Q: The target is glycine cleavage system protein H from Victivallis vadensis: MKLYCKEHLWLERRGNDWLLGLTDYAIAMLGEIIWLEFSNSLDCEQGTAIVTLESSKIAWEIVSPVTAEVIEWNPRLQDDPGLLNRSPEQQGWFCRLRNVQPDPSVWMPCEAYLNYTEGL

The starting nanobody, numbered sequentially along its chain, is: QVQLQESGGGLVQAGGSLRLSCAASGTIFSRYLTGWYRQAPGKEREFVATITSSDRTRYADSVKGRFTISRDNAKNTVYLQMNSLKPEDTAVYYCAVSLRSGDFTMYWGQGTQVTVSS

Backbone model:
Amino acid sequence: MKLYCKEHLWLERRGNDWLLGLTDYAIAMLGEIIWLEFSNSLDCEQGTAIVTLESSKIAWEIVSPVTAEVIEWNPRLQDDPGLLNRSPEQQGWFCRLRNVQPDPSVWMPCEAYLNYTEGL
Amino acid sequence: QVQLQESGGGLVQAGGSLRLSCAASGTIFSRYLTGWYRQAPGKEREFVATITSSDRTRYADSVKGRFTISRDNAKNTVYLQMNSLKPEDTAVYYCAVSLRSGDFTMYWGQGTQVTVSS
């Protein structure tokens, strides 16, 4: 099960955990990712900065869309920021989270998200 | 409405120093990533320095060790201290803030000219 929010983040269920990442749409708007740094925290609170990135165009902070325990930060992405461009919704996940309860008023399925982005 | 106003630019001899300021209205700098960028005539705008909402800083290699970004939260102002200036630092300097809107847009100031004479 994969869910999307208006801030262009995705959550994908992996057993009892969830992967969190940035959508294809966001990456297309940001451009080439040349640098990235994780907070490397053991938990995240909604609204707290978790990733800082720099693209060819801008610098951006990603804040957590949820409050959760962080089980793992993606080591492949730490070593290779361009992985976000090549595979944003597959291999380019930021972190693996536990104790996530997605709010259905915030998180939408893929079809609804595609419709939302077409209206932008 | 977000407005950013740079100041402190001017003409300076090589080896000299300048301090740039960026005052904000309509937003609070301490909540967001803020940075300095510069653009020389005929060149693309380039990254100079950033300061995150968590006070982490990053610098372009060309200015590392010479420039320092800082923030005064009481004045809602971001600074760029520029030391050991070189003619290649000549540019219009812009401050910018990333408000984390869903459109991935930074807000930019109007810029301040820095000219370093040899």

A: Every structure and binding effect here is a computer prediction, not a measurement.

Q: What do the binder mutations R56N in CDR2 and F104V in CDR3 do?

A: Predicted affinity falls sharply. In the parent, R56 forms a salt bridge with target E37, and F104 rests against target H8, A26, M29, L30 and W60. The variant has no reliable pose. Losing the charge, shrinking the hydrophobic side chain or both could be responsible.

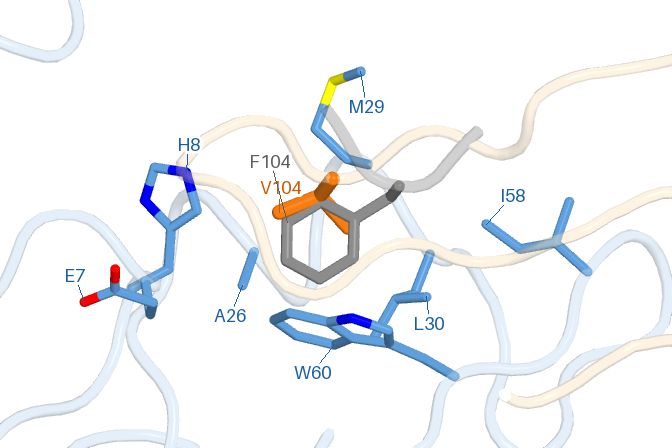
F104V beside target A26, M29, L30 and W60, with the old side chain gray, the new one orange and target residues blue. Throughout, dashed lines are the polar contacts of just the one model drawn; the text follows the consensus of the predictions, so the two can differ.

Q: What about R56K, with G102W and F104D in CDR3?

A: There is a large fall in predicted affinity. K56 keeps the bridge to target E37, but D104 makes no lasting contact. W102, replacing a glycine that only grazed target H8, takes over the phenylalanine's patch and hydrogen-bonds to the target's E7 backbone. That substitute ring apparently cannot offset trading F104 for a charge.

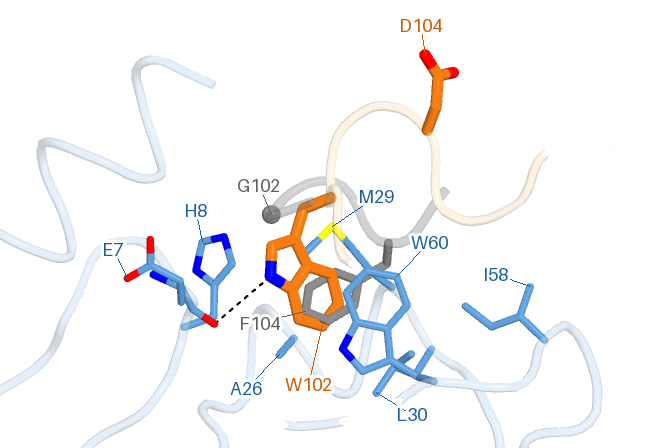
G102W and F104D near target E7, H8, L30 and W60.

Q: And S98R with T105V, both in CDR3?

A: Predicted affinity falls steeply. The parent's S98 lies against target W60, which T105 only brushes. The variant cannot be placed with confidence, though arginine may be too bulky for the serine's space.

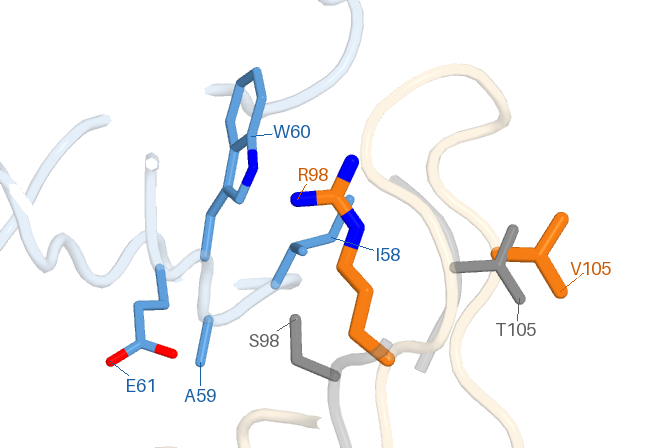
S98R and T105V beside target I58, A59, W60 and E61.

Q: How does the CDR3 pair R100I and F104I fare?

A: Predicted affinity falls. R100's salt bridge to target E61 and contact with V63 give way to isoleucine contacts with target E7 and W60. I104 holds most of the phenylalanine's patch but loses target M29. Either loss may outweigh a new hydrogen bond from binder D103 to target Y25.

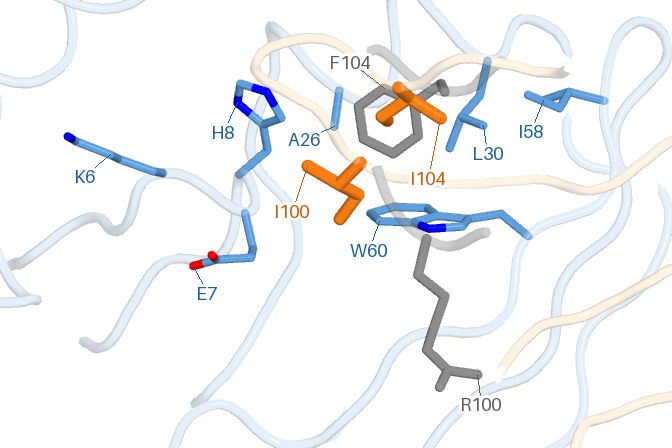
F104I and R100I near target E7, H8, L30 and W60.

Q: What happens with L33A in CDR1 and R56F?

A: This variant falls far below the parent in predicted affinity. Alanine shortens a side chain that met target A59 and E61, and phenylalanine cannot form the salt bridge to target E37. No dependable pose emerges to show which matters more.

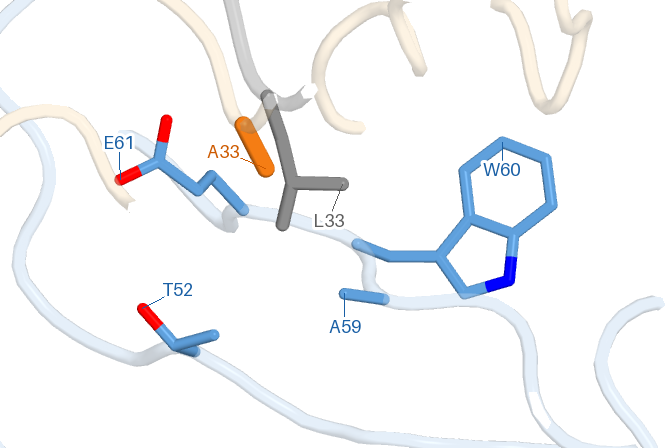
L33A beside target T52, A59, W60 and E61.

Q: And L33R with S54F in CDR2?

A: Again predicted affinity falls a long way, and the binding geometry is uncertain. Arginine brings length and charge where leucine fitted against target A59 and E61, while phenylalanine adds bulk where serine skimmed E61. Crowding is a plausible cause.

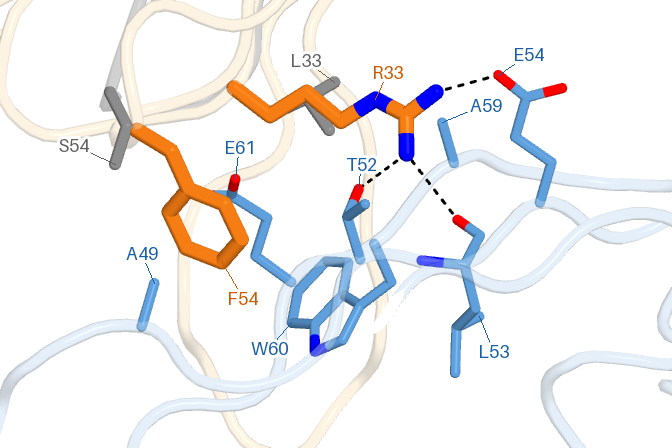
L33R and S54F near target T52, E54, A59 and E61.

Q: What about S53R in CDR2, together with R100L and T105F?

A: Predicted affinity falls heavily. The parent holds target E61 through hydrogen bonds from S53 and a salt bridge from R100. These mutations remove both the hydroxyl and the bridging arginine, probably loosening that hold, but there is no trustworthy pose to confirm it.

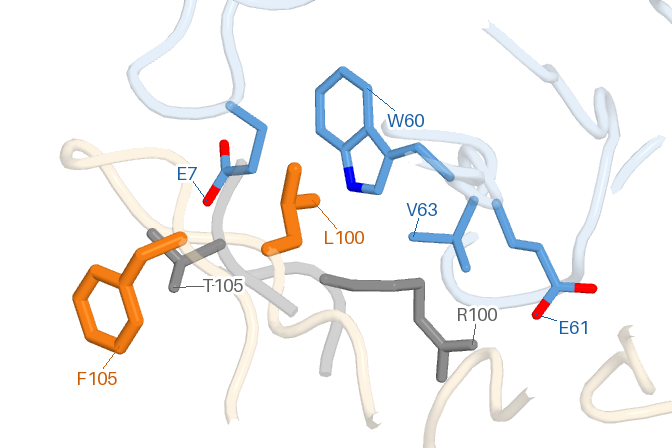
R100L and T105F near target E7, W60, E61 and V63.

Q: What do R100H and S101T do in CDR3?

A: Predicted affinity rises, and this variant becomes the parent. H100 replaces the salt bridge to target E61 with a hydrogen bond and still meets target V63. T101, like the serine, only grazes target W60. Binder L33 gains contact with that tryptophan, while F104 loses target H8. The bridge seems dispensable, but these shifts do not clearly explain the gain.

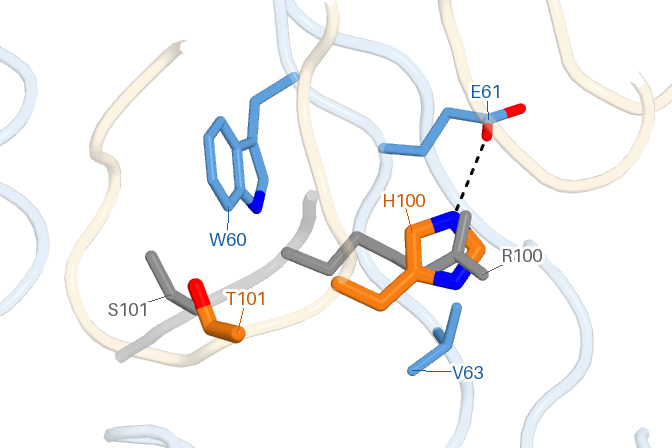
R100H and S101T beside target W60, E61 and V63.

Q: How about L33I with S54G?

A: Predicted affinity holds about level, so the parent stays. I33 keeps leucine's contacts with target A59, W60 and E61, including the backbone hydrogen bond, and G54 gives up only a glancing touch on E61. Binder T50 gains a hydrogen bond to target E54 and F104 regains target H8, without evident benefit.

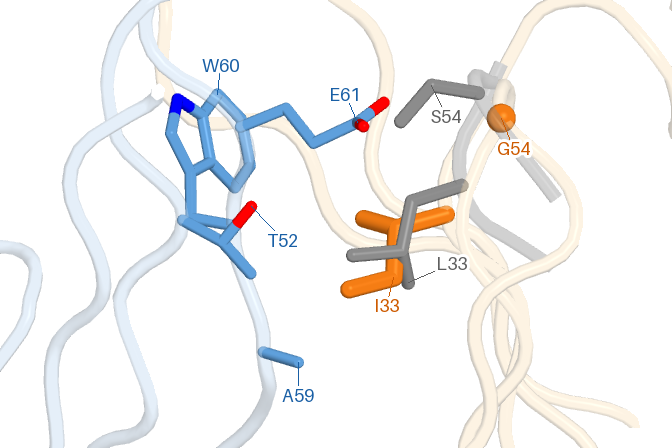
L33I and S54G beside target A59, W60 and E61.

Q: And S54R, R56L and F104D together?

A: A steep fall in predicted affinity follows, with no reliable pose. Leucine cannot replace R56's charge pairing with target E37, and aspartate is likely a poor partner for target A26, M29, L30 and W60. The part played by S54R cannot be separated out.

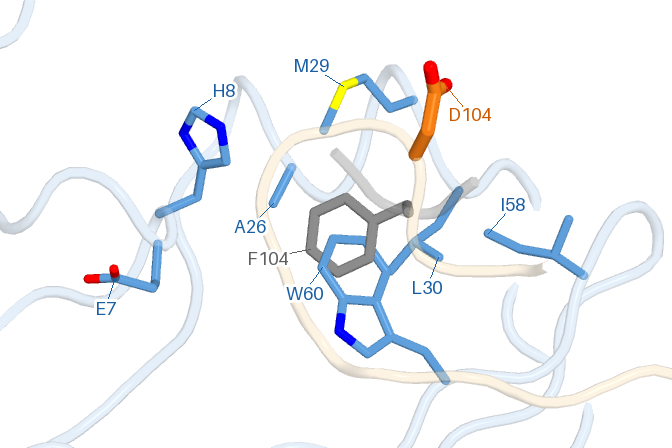
F104D near target A26, M29, L30 and W60.

Q: What comes of D55G in CDR2 and M106Q in CDR3?

A: Predicted affinity rises, and both mutations carry forward. Q106 keeps methionine's contact with target I58 and also reaches W60. Binder framework Y37 now meets target I58 and hydrogen-bonds to the A59 backbone, and binder T52 meets target E61, although H100 loses its bond there. Position 55 has no stable contact either way, but removing its negative charge may help near an acidic surface.

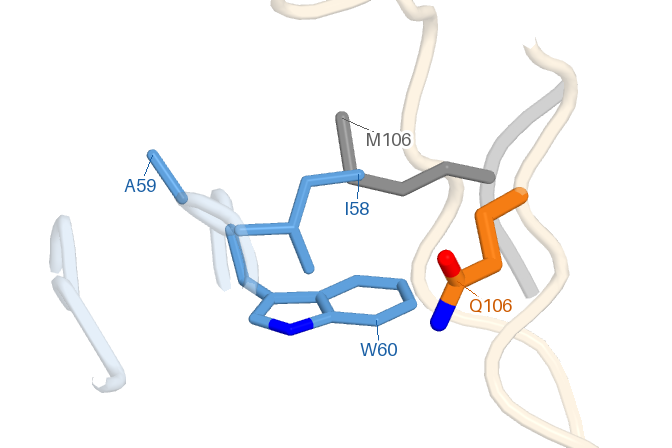
M106Q beside target I58, A59 and W60.

Q: What about L33N with T52R in the binder's CDR2?

A: Predicted affinity falls sharply, and the variant finds no convincing placement. Asparagine puts a polar group where leucine lay against target A59, W60 and E61. Arginine could in principle pair with target E61, but may not fit where threonine touched it.

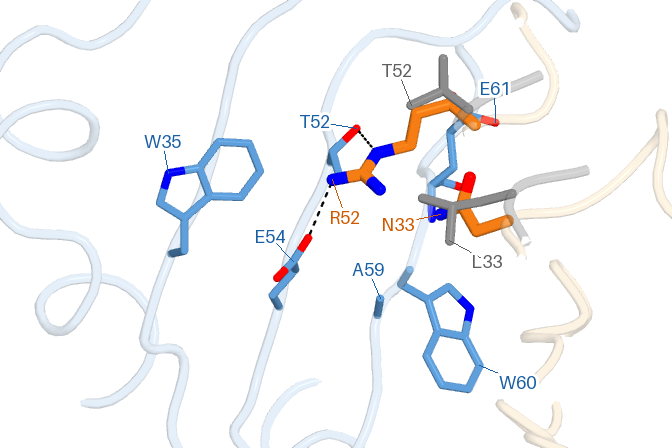
L33N and T52R near target W35, E54, A59 and E61.

Q: And S98V with F104Y?

A: The pair brings a large fall in predicted affinity. V98 still touches target I58 and W60 but lacks serine's hydrogen bond to the A59 backbone. Y104 keeps target L30 and W60 and adds I62, while losing H8, A26 and M29, so its hydroxyl may displace the ring. Binder F47 also loses target E54, and H100 loses target E7.

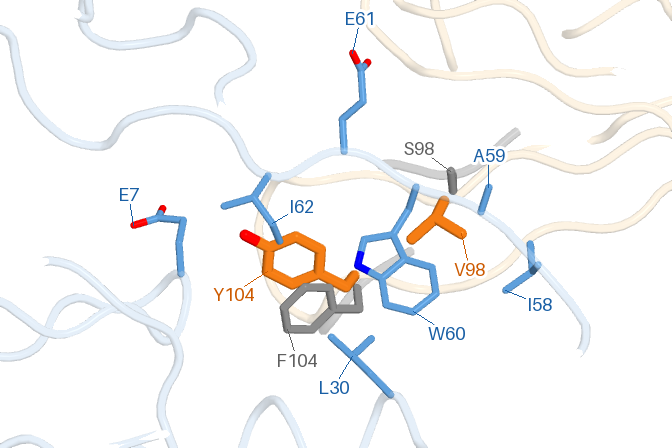
F104Y and S98V near target L30, A59, W60 and I62.

Q: How do T52N and F104N fare?

A: Predicted affinity falls far below the parent's. N52 only skims target E61, where threonine sat firmly, and N104 retains just M29 and W60 of the ring's patch on the target. A small amide probably covers that largely nonpolar surface poorly.

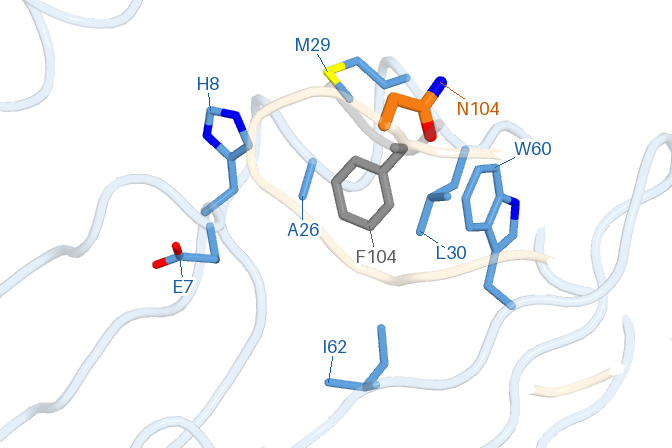
F104N beside target H8, A26, M29, L30 and W60.

Q: What about R56H and R58E in CDR2?

A: Predicted affinity falls greatly. The parent's arginines form salt bridges with target E37 and E54, and R58 also leans on target W35. Histidine is mostly neutral and glutamate reverses the charge, so lost attraction and added repulsion are likely, though the variant's pose is unresolved.

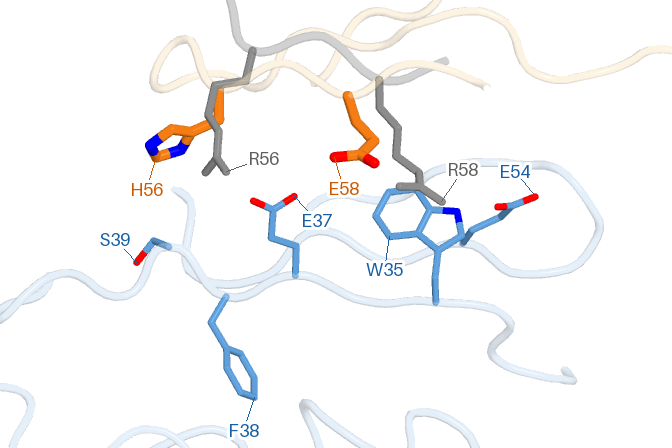
R58E and R56H near target W35, E37 and E54.

Q: What happens with F29L in CDR1, plus the reversions G55D and H100R?

A: Predicted affinity falls. In this parent, H100 nestles among target E7, L9, I62 and V63, hydrogen-bonding to the E7 and V63 backbones, whereas arginine merely brushes target W60. Binder L33 also loses its backbone bond to target E61. Positions 29 and 55 make no stable contact, which suggests that H100R is the costly change, although it is not isolated.

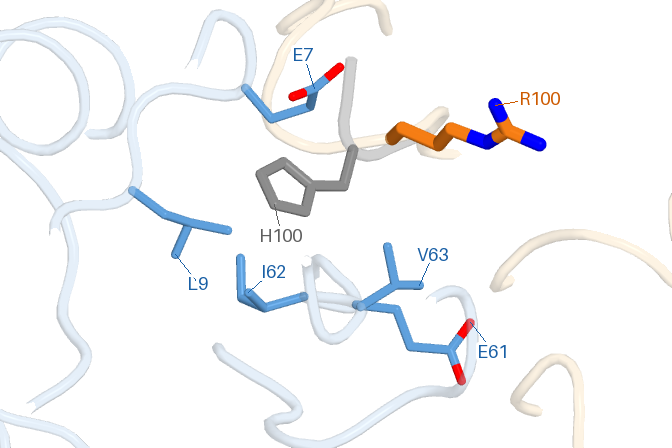
H100R beside target E7, L9, I62 and V63.

Q: And F29L combined with L33I and T101I?

A: Predicted affinity rises, making this the new parent. Where T101 hardly reached target E7, I101 lies against E7, L30 and W60, and binder F104 adds target Y25. I33 keeps leucine's neighbors without its backbone hydrogen bond, L29 makes no lasting contact, and some contacts lapse, including H100's bond to target E7. Since L33I appeared earlier in a neutral variant, extra hydrophobic coverage by I101 is the likeliest explanation, though unproven.

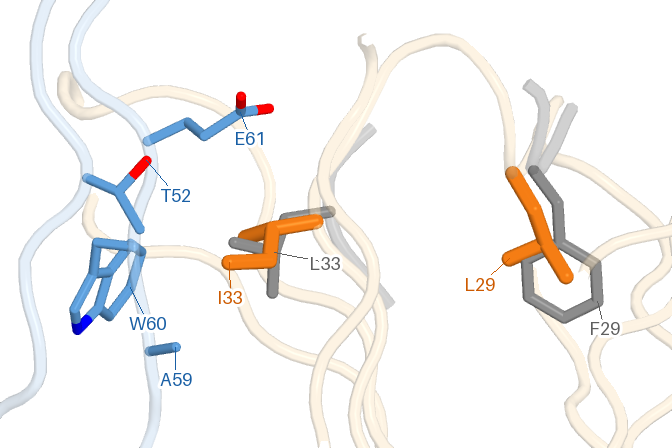
L33I and F29L, with target T52, A59, W60 and E61.

Q: What do I33R and H100L do?

A: Predicted affinity falls steeply, with no dependable pose. H100 has no stable contact in this parent, while I33 sits against target A59, W60 and E61. As in the earlier variant with R33, a long, charged side chain may fit badly there.

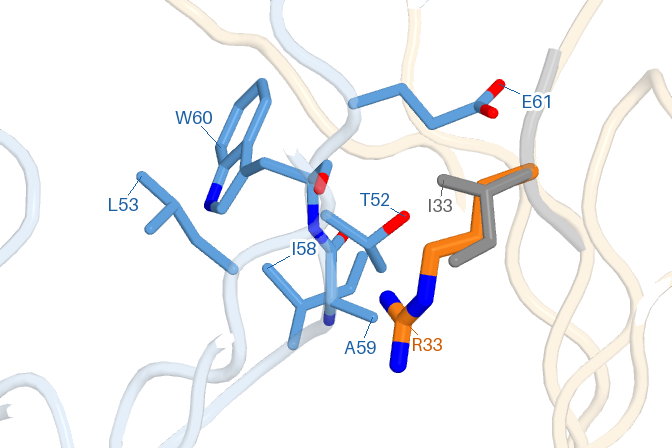
I33R, laid onto the parent's pose, near target A59, W60 and E61.

Q: How about R58A with I101Y?

A: The fall in predicted affinity is large. A58 still touches target W35 but loses the salt bridge to E54. Y101 keeps target L30 and W60 and trades E7 for L22 and I62, while binder F104 loses target Y25 and A26. The missing charge may matter, and the tyrosine may also crowd the nearby phenylalanine.

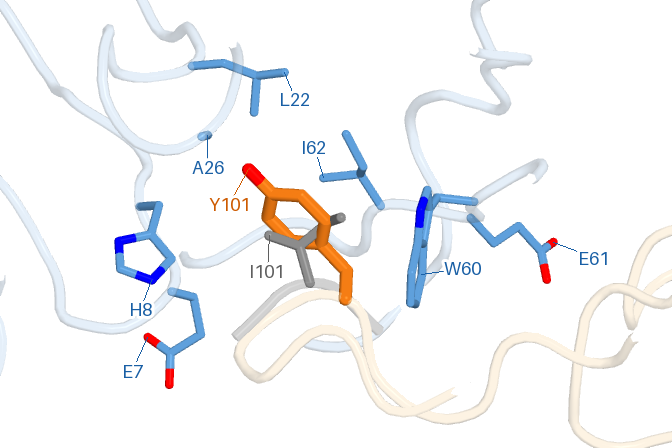
I101Y near target E7, L22, W60 and I62.

Q: Which design is best overall?

A: The variant carrying F29L, L33I, D55G, R100H, S101I and M106Q. Its predicted affinity is far above the starting design's, and its interface is modelled with confidence. Its sequence is: QVQLQESGGGLVQAGGSLRLSCAASGTILSRYITGWYRQAPGKEREFVATITSSGRTRYADSVKGRFTISRDNAKNTVYLQMNSLKPEDTAVYYCAVSLHIGDFTQYWGQGTQVTVSS

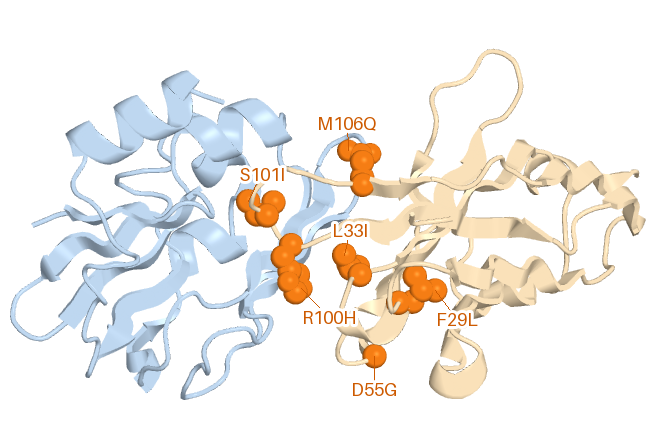
The whole final complex, with the target pale blue, the binder pale orange and side chains that differ from the start as orange spheres.

Q: What does this target want from a binder?

A: The predictions favor hydrophobic coverage around target L30 and W60, from phenylalanine at binder position 104 and isoleucine at 101. Along target I58 to E61, they favor leucine or isoleucine at binder 33, hydrogen-bonding serines at 53 and 98, and support from binder Y37, Q106 and W108. Target E37 and E54 appear to want positive partners, supplied by binder R56 and R58. Histidine at 100 and glycine at 55 accompany gains, with less certain roles.

Because every variant combines mutations, these preferences are inferences. The predictions disfavor smaller or more polar replacements for binder F104, even tyrosine, as well as alanine, asparagine or arginine at 33. They also argue against giving up the serines at 53 and 98 or the positive charges at 56 and 58.